Shaping a minibinder against a TIR domain

The target is a TIR domain-containing protein, and the sequence used here may be just one domain of it. The site in question is a mix of short helices, loops and strand, with both nonpolar and charged side chains.

Target sequence: MPSPQLRVFISYPTSDGLDKARQAANLLKQVGLQVWIWHHSKTAGALTWREISNCIVNESDLVLYICTASSCQSWGQGQEAGYALNHRRKVIVVAIDAAMVPLELTARCYERVPSAQFVEKLRGIAINLPEITNRIQKLDDSVAATDLR

The starting binder, a 65-residue helical miniprotein: MSLEERFDKLALEFEKNPDSKDLLFKLQKLLNEIFKSGSKKAEYYEKRFKKYVFIYLKRIKELRQ

Predicted starting complex, target first:
């Protein structure tokens, strides 16, 4: 009997995170996970906040937050992370190089990786994702993320 | 005074007032400057900062009971 497949929403800043988000999507799919990755364009219209927010809550088990130098200024990532946390979706942060992690995510499970080792490190995270997800649940029970806003 | 020394001093103030979001935010700003400086101790300060965030959140939860 196949195990339930984890569904991962990838959050990334369009300005400098798309390549890493695509690499992450490919790696997660390679280990048998279902992956949501959206092109965030305000001119796209119909790929709207309603569709994204529905995906985070109803179609995803966790959010993979790709944290780059642009992440603290990314309105879209901020909305996605805030909504995920308010709806008790698990958030895993992968911080690239010296990227500053948004304060509201600092108490979450995160790993800082050099961009040169991103594929290797992301593969390790993907393989261990069920264990990581269980540790996040214990952490979320002890933390009120909305207090950091 | 170095960025690390400034962080250490502010951290002592935070330990005395662990429900201060303002002090926590100031610590985060200093951590960001420590990372930008290329400090070899940046990861050590990041680990410390994460502990302060946990302390803050636990304290706020206690005050709401």
């Amino acid at each position: 009997m196949p195990s339930p497949q984890l569904r991962v929403f990838i959050s990334y800043p369009t300005s400098d995170g798309l390549d890493k988000a695509r690499q992450a999507a490919n790696l997660l799919k390679q280990v048998g996970l279902q992956v949501w990755i959206w092109h965030h364009s305000k001119t796209a219209g119909a790929l709207t906040w309603r569709e994204i927010s529905n995906c985070i809550v109803n179609e995803s088990d966790l959010v993979l937050y790709i944290c780059t130098a642009s992440s603290c200024q990314s309105w879209g990532q901020g909305q996605e992370a805030g909504y995920a946390l308010n709806h008790r979706r698990k958030v895993i942060v992968v911080a690239i190089d010296a990227a500053m992690v948004p304060l509201e995510l600092t108490a979450r499970c995160y790993e800082r990786v050099p961009s040169a080792q991103f594929v290797e490190k992301l593969r390790g995270i993907a393989i261990n994702l069920p264990e990581i997800t269980n540790r996040i649940q214990k952490l979320d029970d002890s933390v009120a993320a909305t207090d950091l806003r | 005074m170095s960025l690390e020394e400034r962080f250490d001093k502010l951290a002592l103030e935070f330990e005395k007032n662990p429900d201060s979001k303002d002090l926590l935010f100031k610590l985060q700003k200093l951590l960001n400057e420590i990372f930008k400086s290329g400090s070899k101790k940046a990861e050590y300060y990041e680990k410390r900062f994460k502990k302060y965030v946990f302390i803050y959140l636990k304290r706020i939860k206690e005050l709401r009971q």

All structures and binding outcomes here are computed predictions, and none has been measured in an assay. Each mutant is compared with the reference, the best design so far. At first that is the starting binder, which has no dependable placement on the target.

The first mutant, K29M, leaves predicted binding about the same. Swapping lysine for nonpolar methionine on the binder's second helix still gives no reliable pose, so there are no contacts to compare, and the change is set aside.

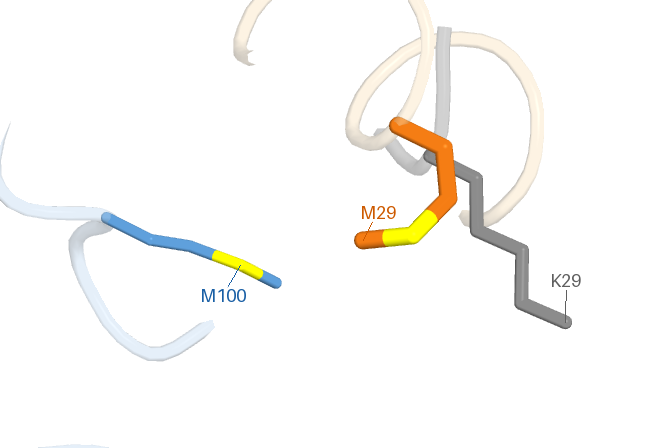
K29M near target Met100, with the old side chain in gray, the new one in orange and the target in blue. In every panel, a dashed line is a polar contact in that particular model; the text follows the consensus of the predictions, so the two can differ.

N32H, a turn along the same helix, is predicted to boost binding. The binder now takes a defined position, with His32 resting against target Ala98 and Met100 and hydrogen bonding to the Ala98 backbone. A ring that offers both a flat face and polar nitrogens plausibly suits this loop. This mutant becomes the reference.

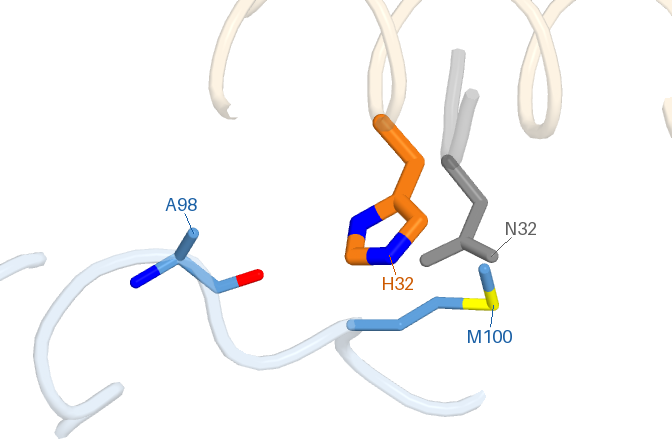
N32H with target Ala98 and Met100.

F35D is predicted to diminish binding greatly. Phe35, on the second helix, lies against target Arg112, and although aspartate might seem a natural partner for arginine, the pose becomes uncertain. A short, charged side chain may be poorly suited to a spot near target Asp97.

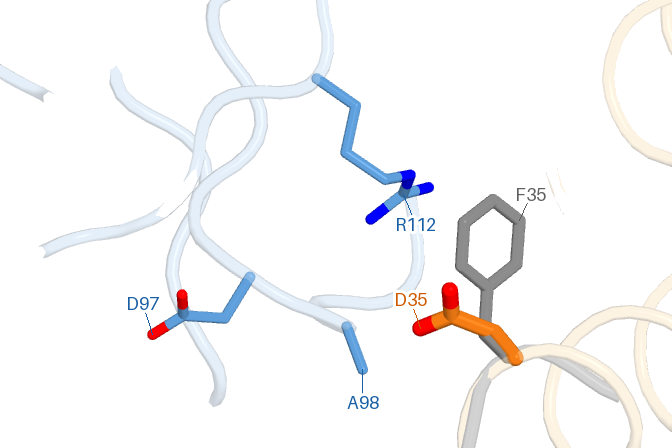
F35D laid onto the reference pose, with target Asp97, Ala98 and Arg112.

On the third helix, E46H also sharply diminishes predicted binding. Glu46 packs against and hydrogen bonds to target Tyr110, and forms a salt bridge with Arg112. Histidine lacks its negative charge and flexible reach, which may be why the binder no longer settles in place.

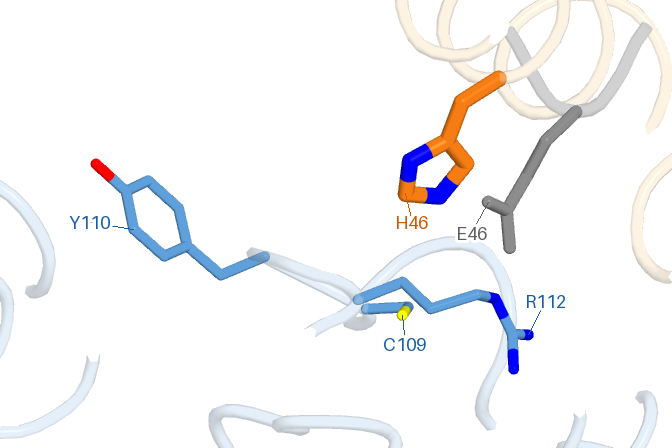
E46H with target Cys109, Tyr110 and Arg112.

F25W/E46P/K61R is predicted to diminish binding severely, leaving no clear pose. Binder Phe25 had touched target Leu103, while Lys61 had no regular partner. Proline removes the Glu46 carboxylate and tends to disrupt helices, making it a likely culprit, though the changes are not separated.

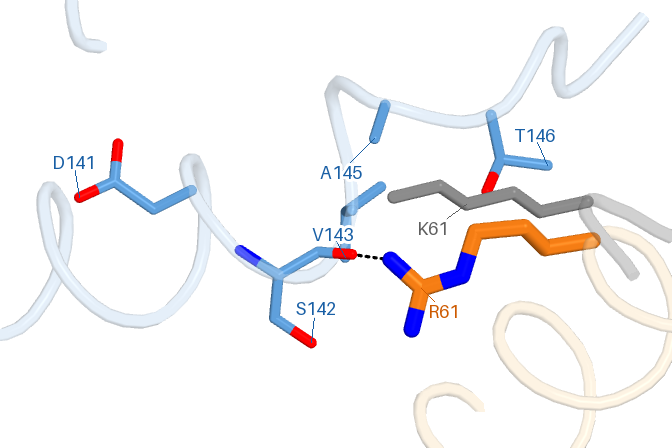
K61R with target Asp141, Val143 and Thr146.

Q28H/K36V/I55M boosts predicted binding. On the second helix, His28 keeps glutamine's contacts with target Met100 and Leu103 and its hydrogen bond to the Val101 backbone, and adds packing against Pro102. Binder positions 36 and 55 make no lasting contact before or after, and His32 loses its hydrogen bond to target Ala98. The added packing is a plausible cause but is not isolated. All three changes enter the reference.

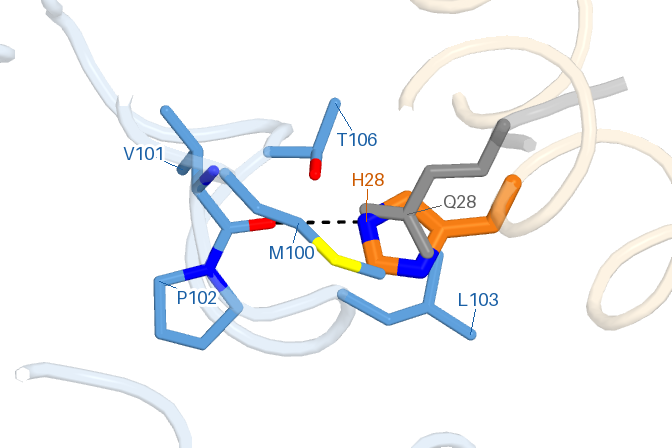
Q28H with target Met100, Val101, Pro102 and Leu103.

With E46L, predicted binding is greatly diminished and the placement becomes unreliable. Leucine could in principle pack against target Tyr110, but it can neither hydrogen bond to it nor pair with Arg112. Bulk alone appears insufficient here.

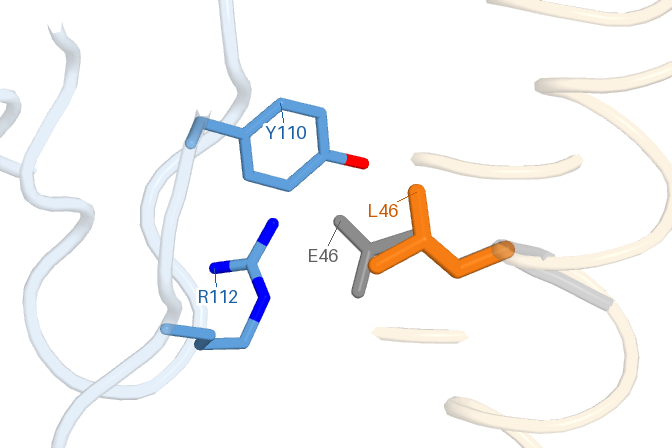
E46L laid onto the reference pose, with target Tyr110 and Arg112.

H32F is predicted to diminish binding steeply. His32 leans on target Met100, yet with phenylalanine no convincing pose remains. Histidine's smaller size or polarity may matter, but its packing contact alone does not explain the loss.

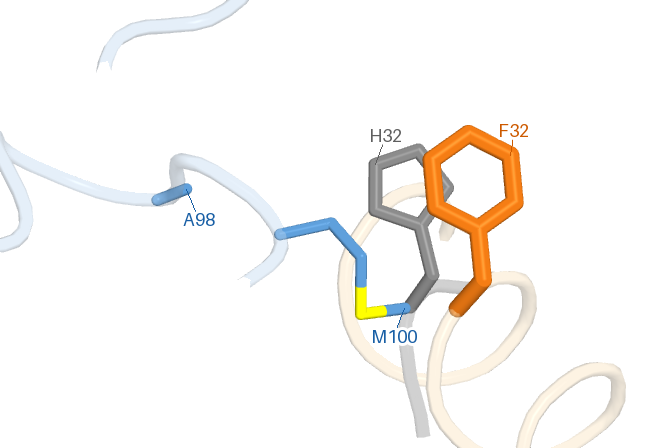
H32F with target Ala98 and Met100.

L24S/F49L/I60K strongly diminishes modelled binding, and the pose is lost. In the reference, binder Leu24 and Phe49 meet target Leu103 from different helices, Phe49 also covers Thr106, and Ile60 only grazes target Asp147. Shrinking the nonpolar cover around Leu103 is a reasonable explanation, although no single change can be blamed.

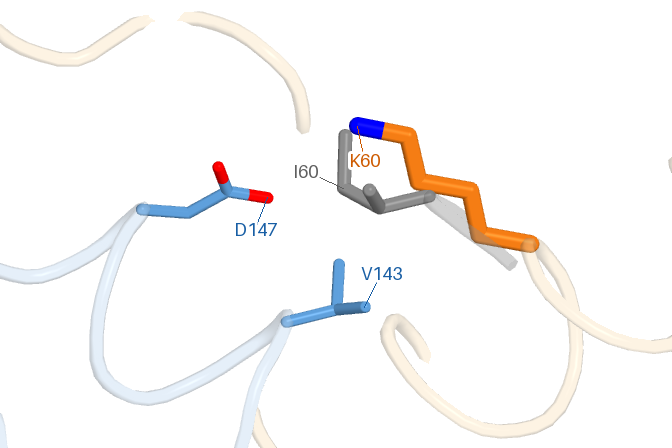
I60K laid onto the reference pose, with target Val143 and Asp147.

L24P/F25L/R64L is likewise predicted to diminish binding greatly, with no settled placement. Binder Leu24 and Phe25 had both packed against target Leu103, and Arg64 against Val143. Proline may distort the second helix, but any of the altered contacts could contribute.

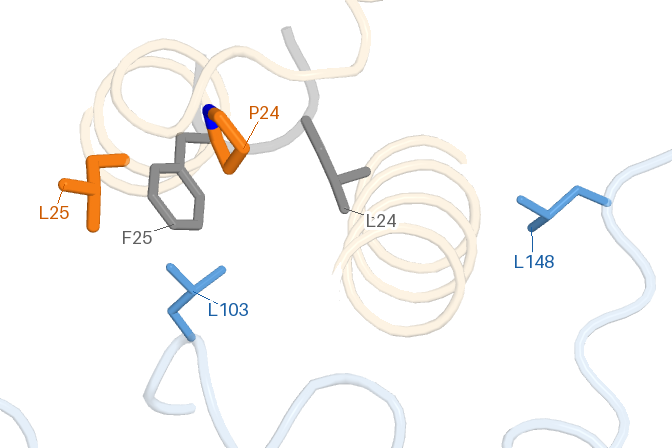
F25L and L24P with target Leu103 and Leu148.

For H28F/E46D/K61N, the prediction is heavily diminished binding and an uncertain pose. Phenylalanine cannot make His28's hydrogen bond to target Val101, and aspartate keeps Glu46's charge but has less reach toward target Tyr110 and Arg112. Binder Lys61 had only brushed target Asp140, so it seems the least likely cause.

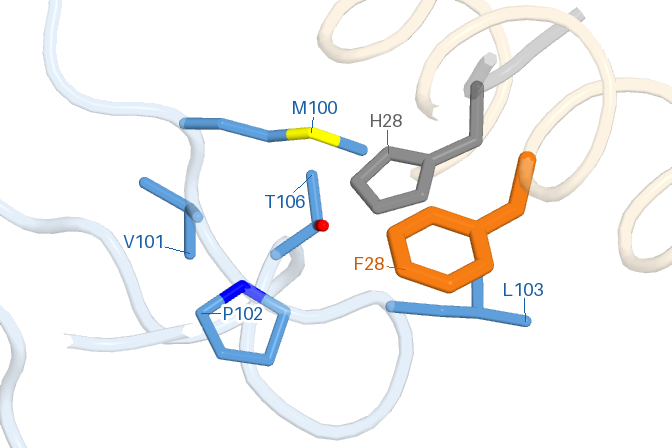
H28F with target Met100, Val101, Pro102 and Leu103.

H28I/E46I/F49W also diminishes predicted binding by a wide margin. The isoleucines remove the polar groups that bonded to target Val101, Tyr110 and Arg112, while tryptophan may crowd target Leu103 and Thr106. With no trustworthy pose, these effects cannot be told apart.

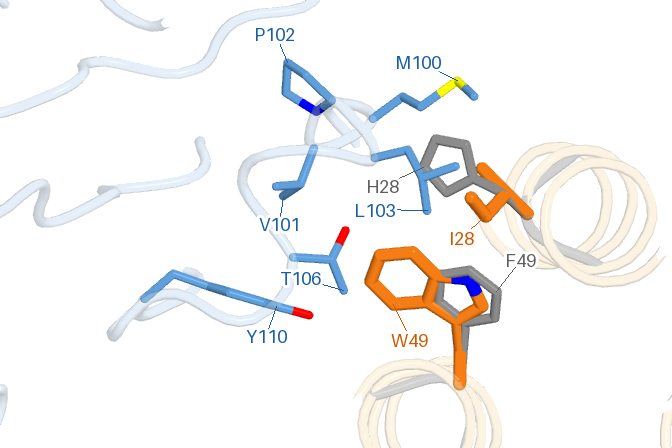
H28I and F49W laid onto the reference pose, with target Met100, Val101, Leu103, Thr106 and Tyr110.

L31E, on the second helix, makes little difference to predicted binding. Neither side chain keeps in touch with the target. Elsewhere, binder Lys21 gains hydrogen bonds to the backbone of target Leu148 and Arg149 and packs against the latter, while Glu46 loses its salt bridge. These shifts may offset each other, and the reference keeps Leu31.

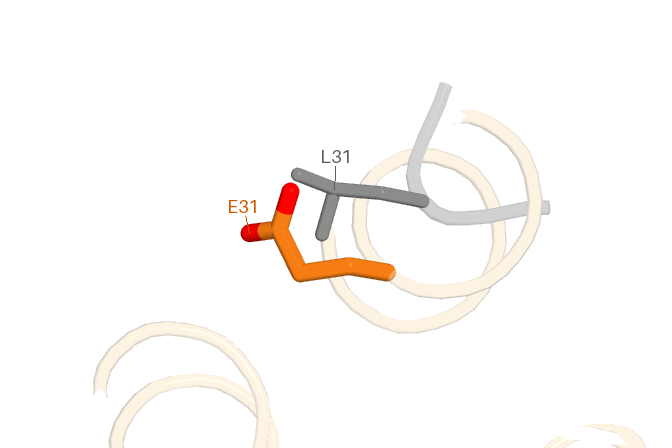
L31E, with no target residue close enough to be drawn.

H28F on its own is predicted to diminish binding. Phenylalanine still contacts target Met100, Pro102 and Leu103, but the hydrogen bond to the Val101 backbone is gone. New packing by binder Leu31 and Phe35 on target Met100, and by Glu43 on Arg112, does not compensate, suggesting that the bond matters. The larger loss with H28F/E46D/K61N implies that its other changes did further harm.

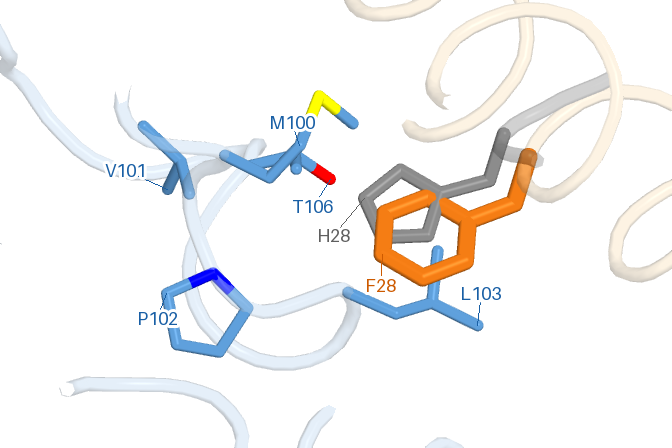
H28F with target Met100, Val101, Pro102, Leu103 and Thr106.

K29M, tried again on the present reference, boosts predicted binding and is kept. Lys29 had no stable contact, whereas methionine lightly touches target Met100. Further away, binder Lys21 packs against target Arg149 and bonds to its backbone, and Tyr56 bonds to the backbone of target Asp147, so the benefit may be partly indirect. A once neutral change can evidently help in a new background, perhaps because the binder now has a defined position.

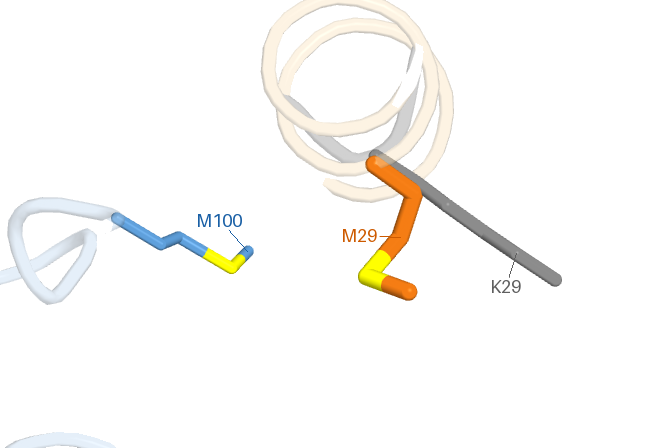
K29M with target Met100.

E46N is predicted to diminish binding drastically, and the pose dissolves. Asparagine can form hydrogen bonds, but it is shorter than glutamate and uncharged. Polarity alone seems not to satisfy target Tyr110 and Arg112.

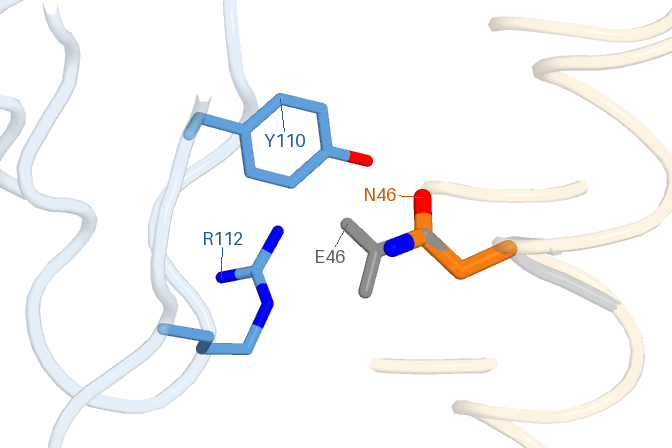
E46N laid onto the reference pose, with target Tyr110 and Arg112.

H28M/K50S/K61N greatly diminishes computed binding, leaving the binder without a clear position. Methionine gives up His28's ring and its hydrogen bond to target Val101. Binder Lys50 had just reached target Thr106 and Tyr110, and Lys61 had no consistent partner. Position 28 is the natural suspect, but the others may share the blame.

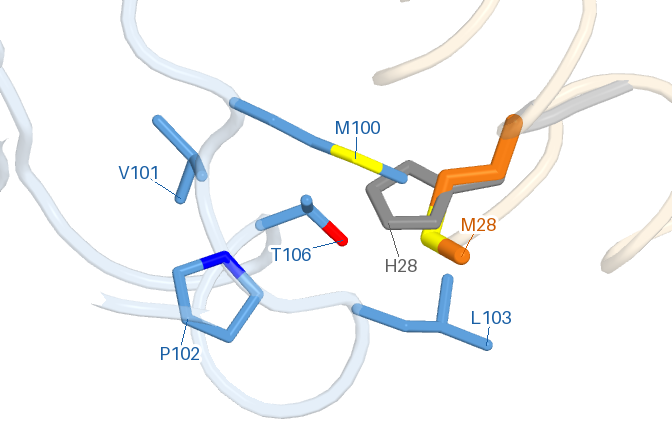
H28M laid onto the reference pose, with target Met100, Val101, Pro102 and Leu103.

F25K/F35Q/S37A, all on the second helix, is predicted to boost binding and becomes the reference. Phe25 by now has no persistent contact, and lysine skims target Leu103 and Arg149. Gln35 only brushes target Ala98 and Arg112, where phenylalanine had packed, and position 37 stays out of contact. These contacts do not explain the gain. They do suggest that F35D suffered from the aspartate more than from losing the ring.

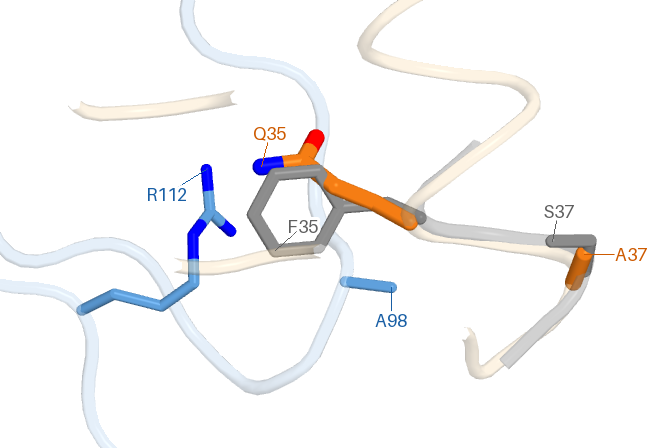
F35Q and S37A with target Ala98 and Arg112.

F49K/F54Y/R64H, on the third helix, diminishes predicted binding. Lys49 hydrogen bonds to target Thr106 but gives up Leu103. Tyr54 keeps its packing on target Ala107 and adds a bond to that backbone, while His64 loses arginine's contact with target Val143 and salt bridge with Asp147. Other contacts shift both ways: binder Lys21 gains a salt bridge to Asp147, for example, while His28 leaves target Pro102 and Val53 leaves Leu148. The new polar bonds apparently do not repay the losses.

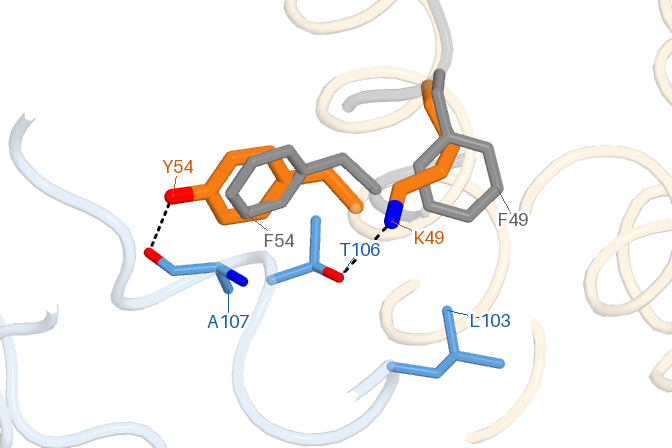
F49K and F54Y with target Leu103, Thr106 and Ala107.

The best design overall carries F25K/Q28H/K29M/N32H/F35Q/K36V/S37A/I55M. It is predicted to bind far better than the start, with a confidently modelled interface.

Final sequence: MSLEERFDKLALEFEKNPDSKDLLKKLHMLLHEIQVAGSKKAEYYEKRFKKYVFMYLKRIKELRQ

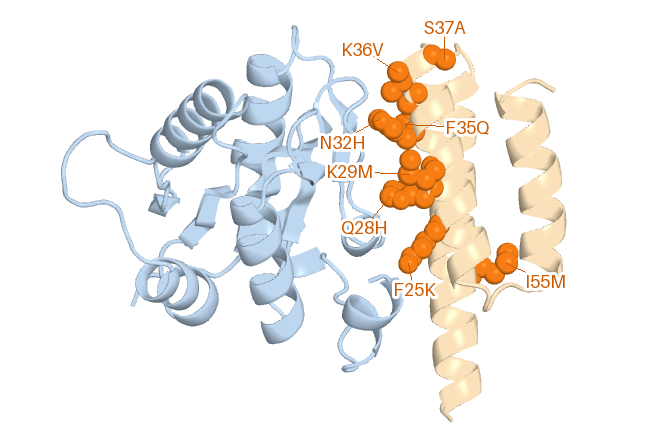
The final complex, with the target in pale blue, the binder in pale orange and side chains that differ from the start as orange spheres.

For this target, the predictions favor histidines at binder positions 28 and 32, joined by methionine at 29, around the target's Met100 loop. Position 28 appears to need both packing and a hydrogen bond to the Val101 backbone. They also favor glutamate at 46, facing target Tyr110 and Arg112, where histidine, leucine and asparagine each cost a great deal.

Nonpolar side chains carry much of the remaining modelled interface: binder Leu24 and Phe49 on target Leu103, Val53 and Phe54 on Ala107, and Val53 and Leu57 on Leu148. Binder Lys21, Tyr56 and Arg64 add polar bonds around target Asp147. The evidence for these positions is less direct, since they were changed only in groups or not at all. The predictions argue against phenylalanine at 28 or 32 and aspartate at 35, and, more tentatively, against proline within the helices or trading nonpolar packing for extra hydrogen bonds.